Side-chain substitutions in a nanobody directed at a ferredoxin-type protein

The target was a 4Fe-4S ferredoxin-type domain-containing protein from unclassified Bacteroidota, possibly represented by just one domain: MKLNFFNYNNTKTDFISLNTKNCKACWKCISNCPEKIITKIVFFNHRHISLKDPNKCIGCFTCIKVCKFETIIKII

The starting binder was a nanobody of 114 residues: QVQLVESGGGLVQVGGSLRLSCVVSGSTFRYALIGWYRQAPGKRREMVADINYRGETDYAGSVKGRFTISRDNAKKTSYLQMNNVKPEDTGVYYCRLLFRGDYWGQGTQVTVSS

Co-folded model of the target and the binder:
Amino acid sequence: MKLNFFNYNNTKTDFISLNTKNCKACWKCISNCPEKIITKIVFFNHRHISLKDPNKCIGCFTCIKVCKFETIIKII
Amino acid sequence: QVQLVESGGGLVQVGGSLRLSCVVSGSTFRYALIGWYRQAPGKRREMVADINYRGETDYAGSVKGRFTISRDNAKKTSYLQMNNVKPEDTGVYYCRLLFRGDYWGQGTQVTVSS
Repeated sequence: MKLNFFNYNNTKTDFISLNTKNCKACWKCISNCPEKIITKIVFFNHRHISLKDPNKCIGCFTCIKVCKFETIIKII
Repeated sequence: QVQLVESGGGLVQVGGSLRLSCVVSGSTFRYALIGWYRQAPGKRREMVADINYRGETDYAGSVKGRFTISRDNAKKTSYLQMNNVKPEDTGVYYCRLLFRGDYWGQGTQVTVSS
């Protein structure tokens, strides 16, 4: 079990995984998620996405399509 | 079980038009990312167009302005309208569905002749 000190730093659903080091903080994936499970982390020098409700991911992969930076990876 | 069935392929003359259809069963269509890909002999399969659940489209540069992807959620069908076809458009065209999995159809042959 991974301990997160900031806003539930979840990085995986059943369908996707986040490589947050590649995130450029454009936030396009947030507005495009139909279940709105993607959230932003803005704390000190951390500006990247995270997941707030990973169990609600429906596996549509829209977030991967809109991300130009290889931040979101299909894991199936 | 998810099935994708392409249709509408065939012989078309240079400058002509053809409409491909992909009918999907066994999966939720509404939220799926739908794509069309093609493969010419001796070449790797390449993306032609895709359309997401919001209706937003993306096209390969070689087909932009000539091809139009669309979707009809009620019929669980995606269309690829191919206009002003060129010899380089010849190949097998595949429908792809991404939703909880990654699914491909059997392909439909398009042959552009002069």

The site on the target comprised Asn32, Thr62, Lys65 and Val66 in helices, and Phe15, Cys33, Pro34, Ile58, Gly59, Cys60, Phe61 and Ile76 in loops. Numbering runs sequentially along each chain and follows no antibody scheme. All structures and binding effects described here were predicted by computation, and none is an experimental finding. Each round modified the running best, initially the starting binder, and was compared with it.

1. In the computations, Leu33Phe in CDR1 with Asp58His in CDR2 was predicted to leave binding about unchanged. Phe33 lay against target Lys65, as leucine had. His58 lost the aspartate's packing and salt bridge with that lysine, binder Asp50 lost its own bridge, and binder Arg96 came near the lysine's like charge. The contacts did not explain why these changes cost so little. Neither substitution was kept.

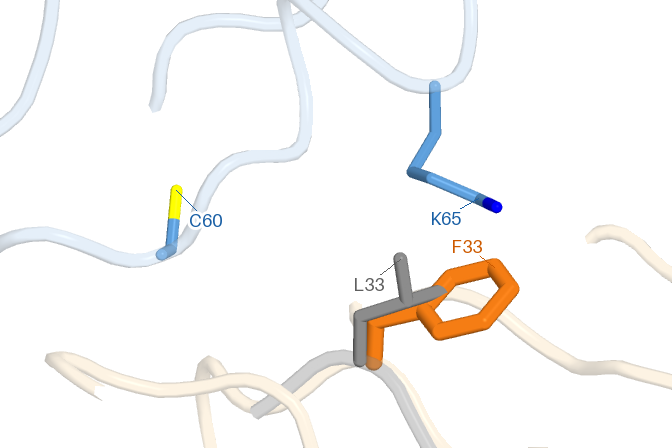
Leu33Phe beside target Cys60 and Lys65, with the old side chain in gray, the new one in orange and target residues in blue. The close-ups each come from a single predicted structure, whose polar contacts are dashed; the discussion ignores those that don't recur across predictions.

2. Once Phe99Arg was made in CDR3, the predicted interaction was severely undermined. The phenylalanine had rested on target Ile58, Gly59 and Cys60, whereas the arginine variant could not be placed reliably. A flexible, charged side chain was probably a poor replacement for a flat ring on this largely nonpolar loop. Phe99 was retained.

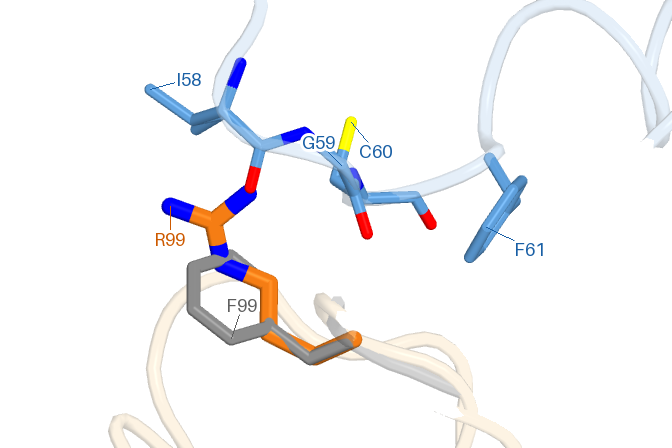
Phe99Arg laid onto the earlier design's pose, with target Ile58, Gly59, Cys60 and Phe61.

3. For Phe99Gln combined with Arg100Val, modelled binding worsened greatly, and no dependable complex emerged. Besides the ring at 99, the pair removed a CDR3 arginine that had leaned on target Phe15 and donated a hydrogen bond to the backbone of target Ile58. Valine could in principle keep the main-chain bond from position 100 to target Gly59, but had neither the reach nor the donors for the rest. The pair was discarded without the two effects being separated.

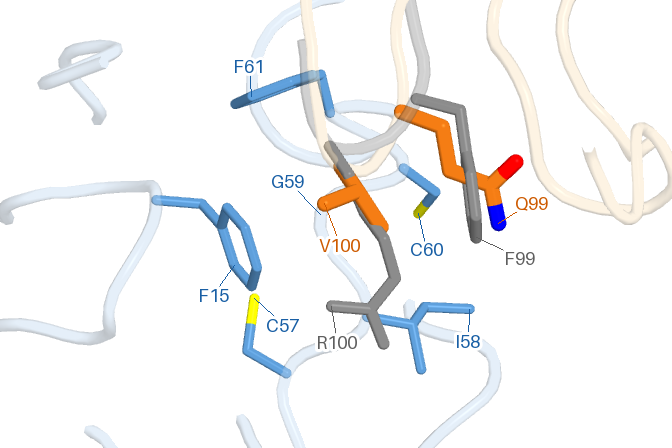
Phe99Gln and Arg100Val with the target's Phe15 and its loop from Cys57 to Phe61.

4. Leu33Phe with Asn52Glu left the nanobody an equally good binder, or nearly so, by prediction. Phe33 again met target Lys65. In CDR2, the longer Glu52 settled against target Thr62, which asparagine had only grazed, but it formed no salt bridge with the lysine. The running best was unchanged.

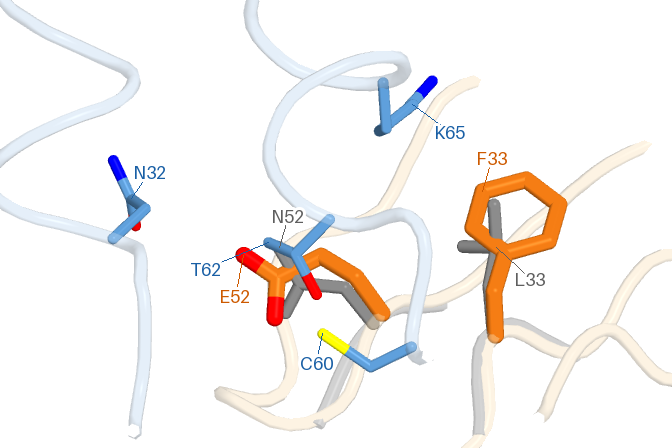
Leu33Phe and Asn52Glu near target Asn32, Cys60, Thr62 and Lys65.

5. Thr28Ser and Leu33Ile, both in CDR1, were predicted to strengthen binding. Position 28 had no lasting contact with the target in either form. Ile33 kept the contact with target Lys65 and added one with target Phe61, suggesting that branching closer to the backbone suited this surface, although the substitution was not tested alone. Both were carried forward.

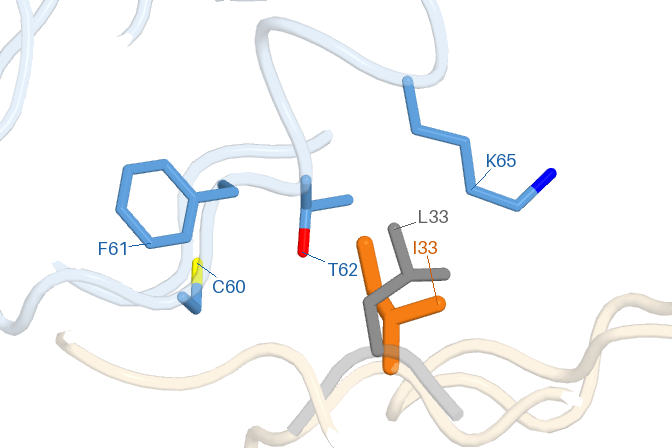
Leu33Ile with target Cys60, Phe61, Thr62 and Lys65.

6. With Tyr53Leu in CDR2, the modelled interaction was much weakened. Tyrosine had hydrogen-bonded to the backbone of target Asn32 while lying against target Pro34 and Thr62. Leucine kept only the proline contact, and binder Tyr31 lost its own hold on that proline. The position therefore appeared to need more than a hydrophobic group, plausibly both a broad ring and a hydroxyl. Tyr53 stayed.

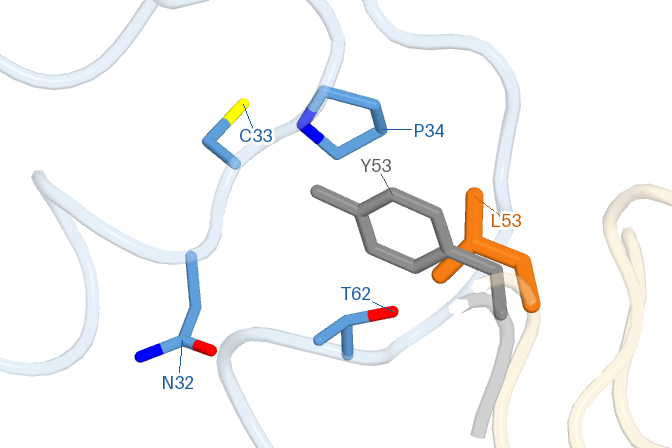
Tyr53Leu with target Asn32, Cys33, Pro34 and Thr62.

7. When Arg54Asn and Thr57Ser were introduced into CDR2, predicted binding improved. Asn54 hydrogen-bonded to target Asn32 just as arginine had, position 57 still made no stable contact, and binder Asp50 gained packing against target Lys65. A short, neutral amide may have supplied the same bond with less flexibility and less positive charge facing a lysine-rich target, but neither substitution could be credited alone. Both entered the running best.

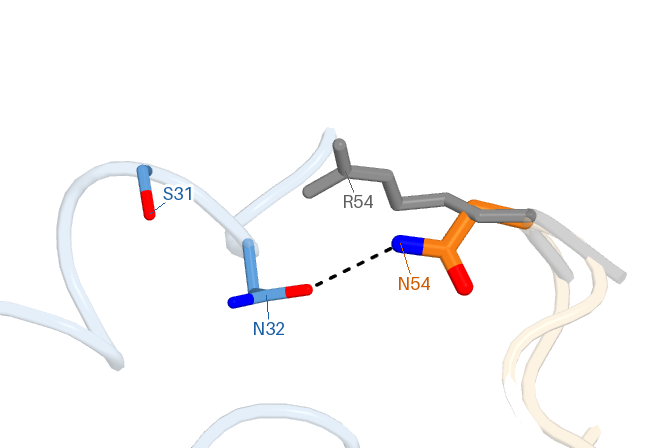
Arg54Asn next to target Ser31 and Asn32.

8. Leu98Val in CDR3 made the nanobody a stronger binder in the model. Valine still packed against target Phe61, and binder Arg100 gained packing on target Gly59, while binder Ile33 lost its contact with Phe61. Target Lys74 lost both its salt bridge with binder Asp102 and its unfavorable proximity to binder Arg96. The smaller side chain may have let CDR3 seat more closely on the target loop. Val98 was adopted.

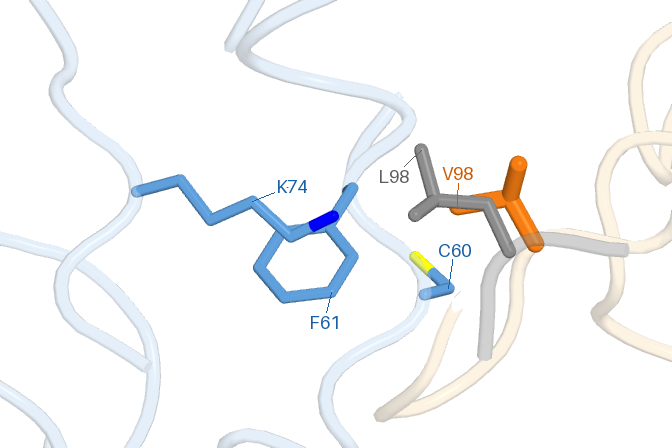
Leu98Val with target Cys60, Phe61 and Lys74.

9. Asn52Gln was predicted to leave binding essentially as it was. In the running best, Asn52 now lay against target Thr62 and Lys65 and hydrogen-bonded to the lysine. Glutamine, one methylene longer, preserved all of this and also bonded to target Asn32. The extra bond brought no evident gain, perhaps because exposed polar groups are already well satisfied by water. Asn52 was kept.

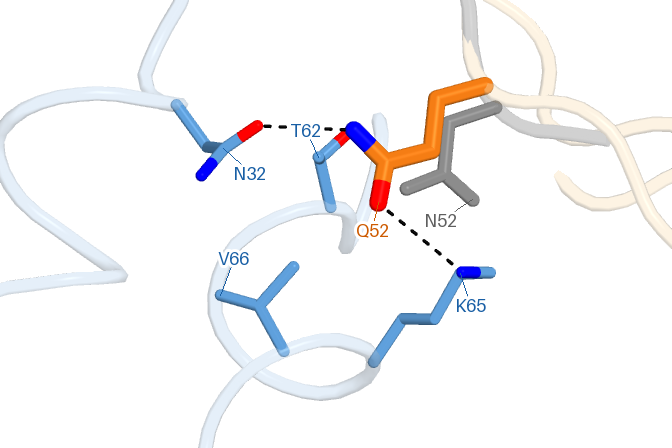
Asn52Gln among target Asn32, Thr62, Lys65 and Val66.

10. Once Asn52Arg and Asp58Gln were made, the predicted interaction deteriorated sharply, and the binder's placement became uncertain. Both original residues had engaged target Lys65, through a hydrogen bond and a salt bridge respectively. The pair removed a negative charge and added a positive one beside that lysine. Since replacing Asp58 had been tolerated in round 1, the arginine was the likelier cause, though it was not isolated. Neither was retained.

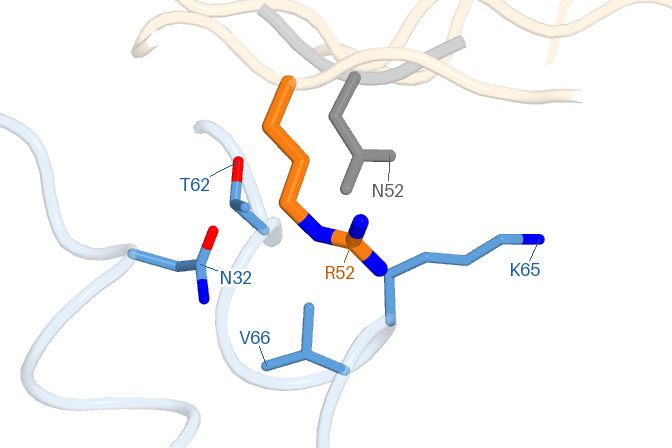
Asn52Arg with target Asn32, Thr62, Lys65 and Val66.

11. For Ile33Tyr together with Asn54Arg, computed binding worsened markedly. The binder shifted on the target: Tyr33 found no lasting replacement for the isoleucine's contact with target Lys65, and Arg54 only brushed target Thr62 instead of bonding to target Asn32. Binder Tyr31 left target Ile58, and binder Asn52 lost its packing on Thr62 and its bond to Lys65. Because earlier designs had accommodated Arg54, suspicion fell on the tyrosine. The pair was dropped.

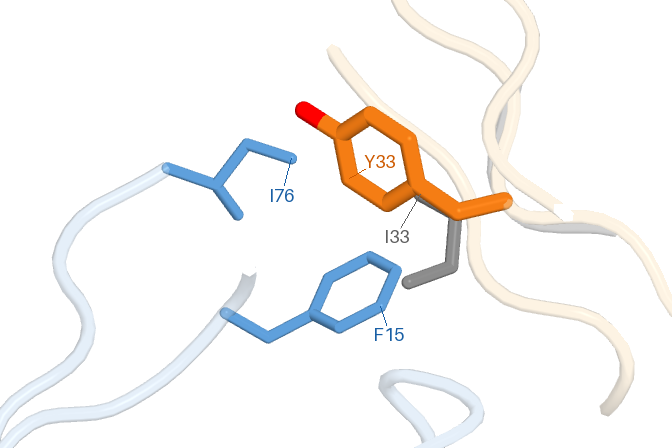
Ile33Tyr, with the old binder laid onto the new pose, and target Phe15 and Ile76.

12. Asn52Leu with Asn54Ser gave a binder predicted to be about as good as the running best. Leu52 kept the packing on target Thr62 and Lys65 without the hydrogen bond, and Ser54 no longer engaged target Asn32. Neither bond thus seemed essential, and packing may have mattered more than polarity at position 52. Both asparagines remained.

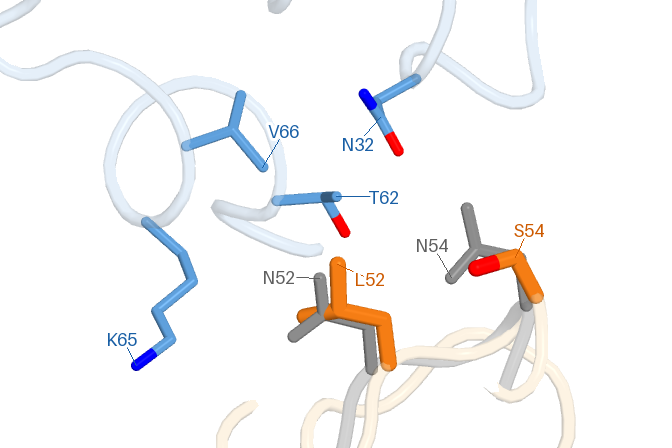
Asn52Leu and Asn54Ser with target Asn32, Thr62, Lys65 and Val66.

13. Ile33Tyr alone was predicted to weaken binding greatly. The tyrosine packed on target Phe61 instead of Lys65, the binder shifted again, and its Tyr31 and Asn52 lost the same contacts as in round 11. This substitution was therefore sufficient for the disruption. As phenylalanine had been tolerated here, albeit in earlier backgrounds, the added length or polarity of the hydroxyl was a likelier cause than the ring itself. Ile33 stayed.

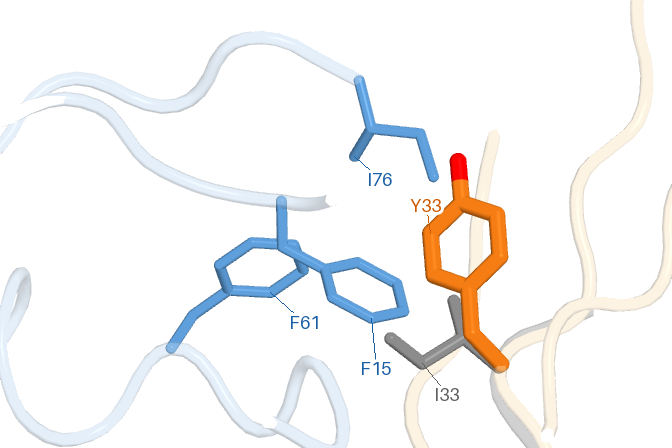
Ile33Tyr, with the old binder laid onto the new pose, and target Phe15, Phe61 and Ile76.

14. With Glu56Leu in CDR2 and Arg100Phe in CDR3, the modelled interaction was badly undermined, leaving no trustworthy pose. Glu56 had only skirted target Asn32 and Lys65, whereas Arg100 had packed on target Phe15 and Gly59 and hydrogen-bonded to the loop backbone. Phenylalanine offered bulk but no side-chain donor for target Ile58. This was the more probable cause, although losing an acid near the lysine may have contributed. Both were set aside.

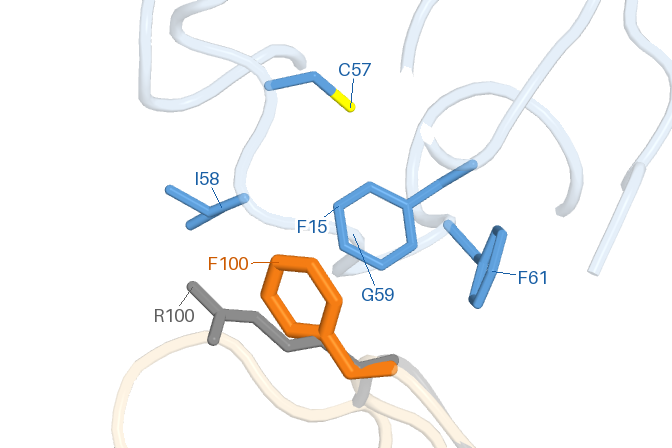
Arg100Phe laid onto the earlier design's pose, with target Phe15, Cys57, Ile58, Gly59 and Phe61.

15. For Tyr31Ser in CDR1 with Asp50Arg in CDR2, predicted binding fell steeply, and no reliable arrangement was found. Tyr31 had covered target Pro34 and Ile58, a span probably beyond serine. Asp50 had packed and formed a salt bridge with target Lys65, which arginine would be expected to repel. Either change could have been responsible, and neither was carried forward.

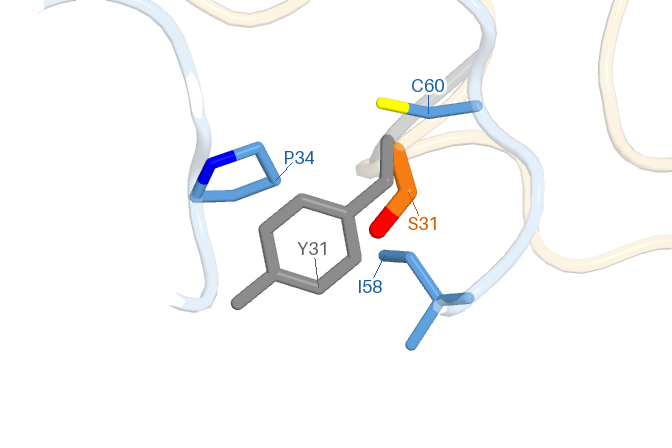
Tyr31Ser laid onto the earlier design's pose, with target Pro34, Ile58 and Cys60.

16. Tyr31Val with Ile33Val left the nanobody a much weaker binder by prediction. Val31 retained target Ile58 but lost Pro34, and Val33 made only glancing contact with target Cys60, Thr62 and Lys65. Binder Arg100 gained packing on target Ile58, evidently without compensating. Shortening both side chains probably left the CDR1 interface underfilled, and the pair was discarded.

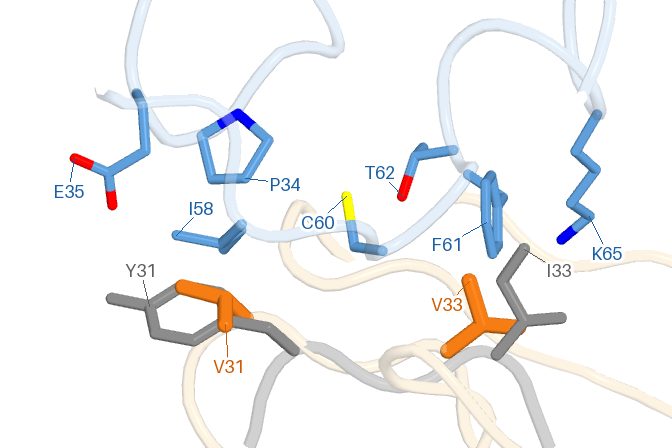
Tyr31Val and Ile33Val with target Pro34, Ile58, Cys60, Thr62 and Lys65.

The best design overall came from round 8 and carried Thr28Ser, Leu33Ile, Arg54Asn, Thr57Ser and Leu98Val. It had a confidently modelled interface and was predicted to bind far better than the starting nanobody.

Its sequence was: QVQLVESGGGLVQVGGSLRLSCVVSGSSFRYAIIGWYRQAPGKRREMVADINYNGESDYAGSVKGRFTISRDNAKKTSYLQMNNVKPEDTGVYYCRLVFRGDYWGQGTQVTVSS

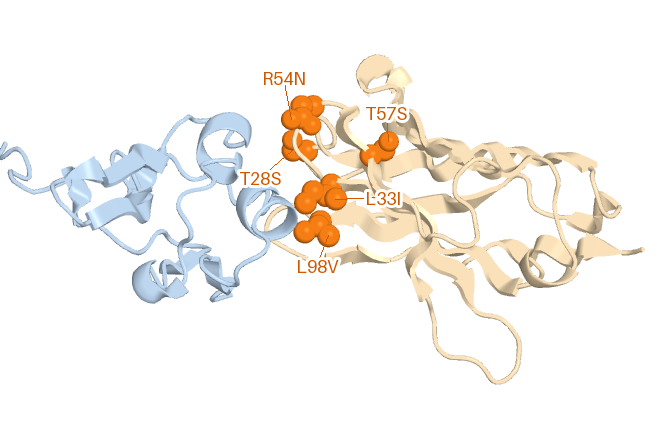
The final complex, with the target in pale blue, the binder in pale orange and the side chains that differ from the start as orange spheres.

Taken together, the predictions favored aromatic cover for the target's loops: binder Phe99 on Ile58, Gly59 and Cys60, and binder Tyr53 on Pro34 and Thr62, with a hydrogen bond to the Asn32 backbone. Binder Tyr31, spanning target Pro34 and Ile58, and binder Arg100, lying on target Phe15 and bonding to the loop backbone, also appeared important, although each was replaced only in pairs. Target Phe61 was better served by valine than leucine at binder position 98.

Around target Lys65, the predictions favored a medium-sized nonpolar residue such as isoleucine at binder position 33, with acids at 50 and, less strictly, 58. Binder position 52 accepted amide, acidic and aliphatic side chains, and a small polar residue sufficed at 54. They argued against tyrosine at 33, leucine at 53 and arginine at 99 and, on the evidence of paired substitutions, against shrinking 31 and 33, giving up Arg100, or adding positive charge beside target Lys65.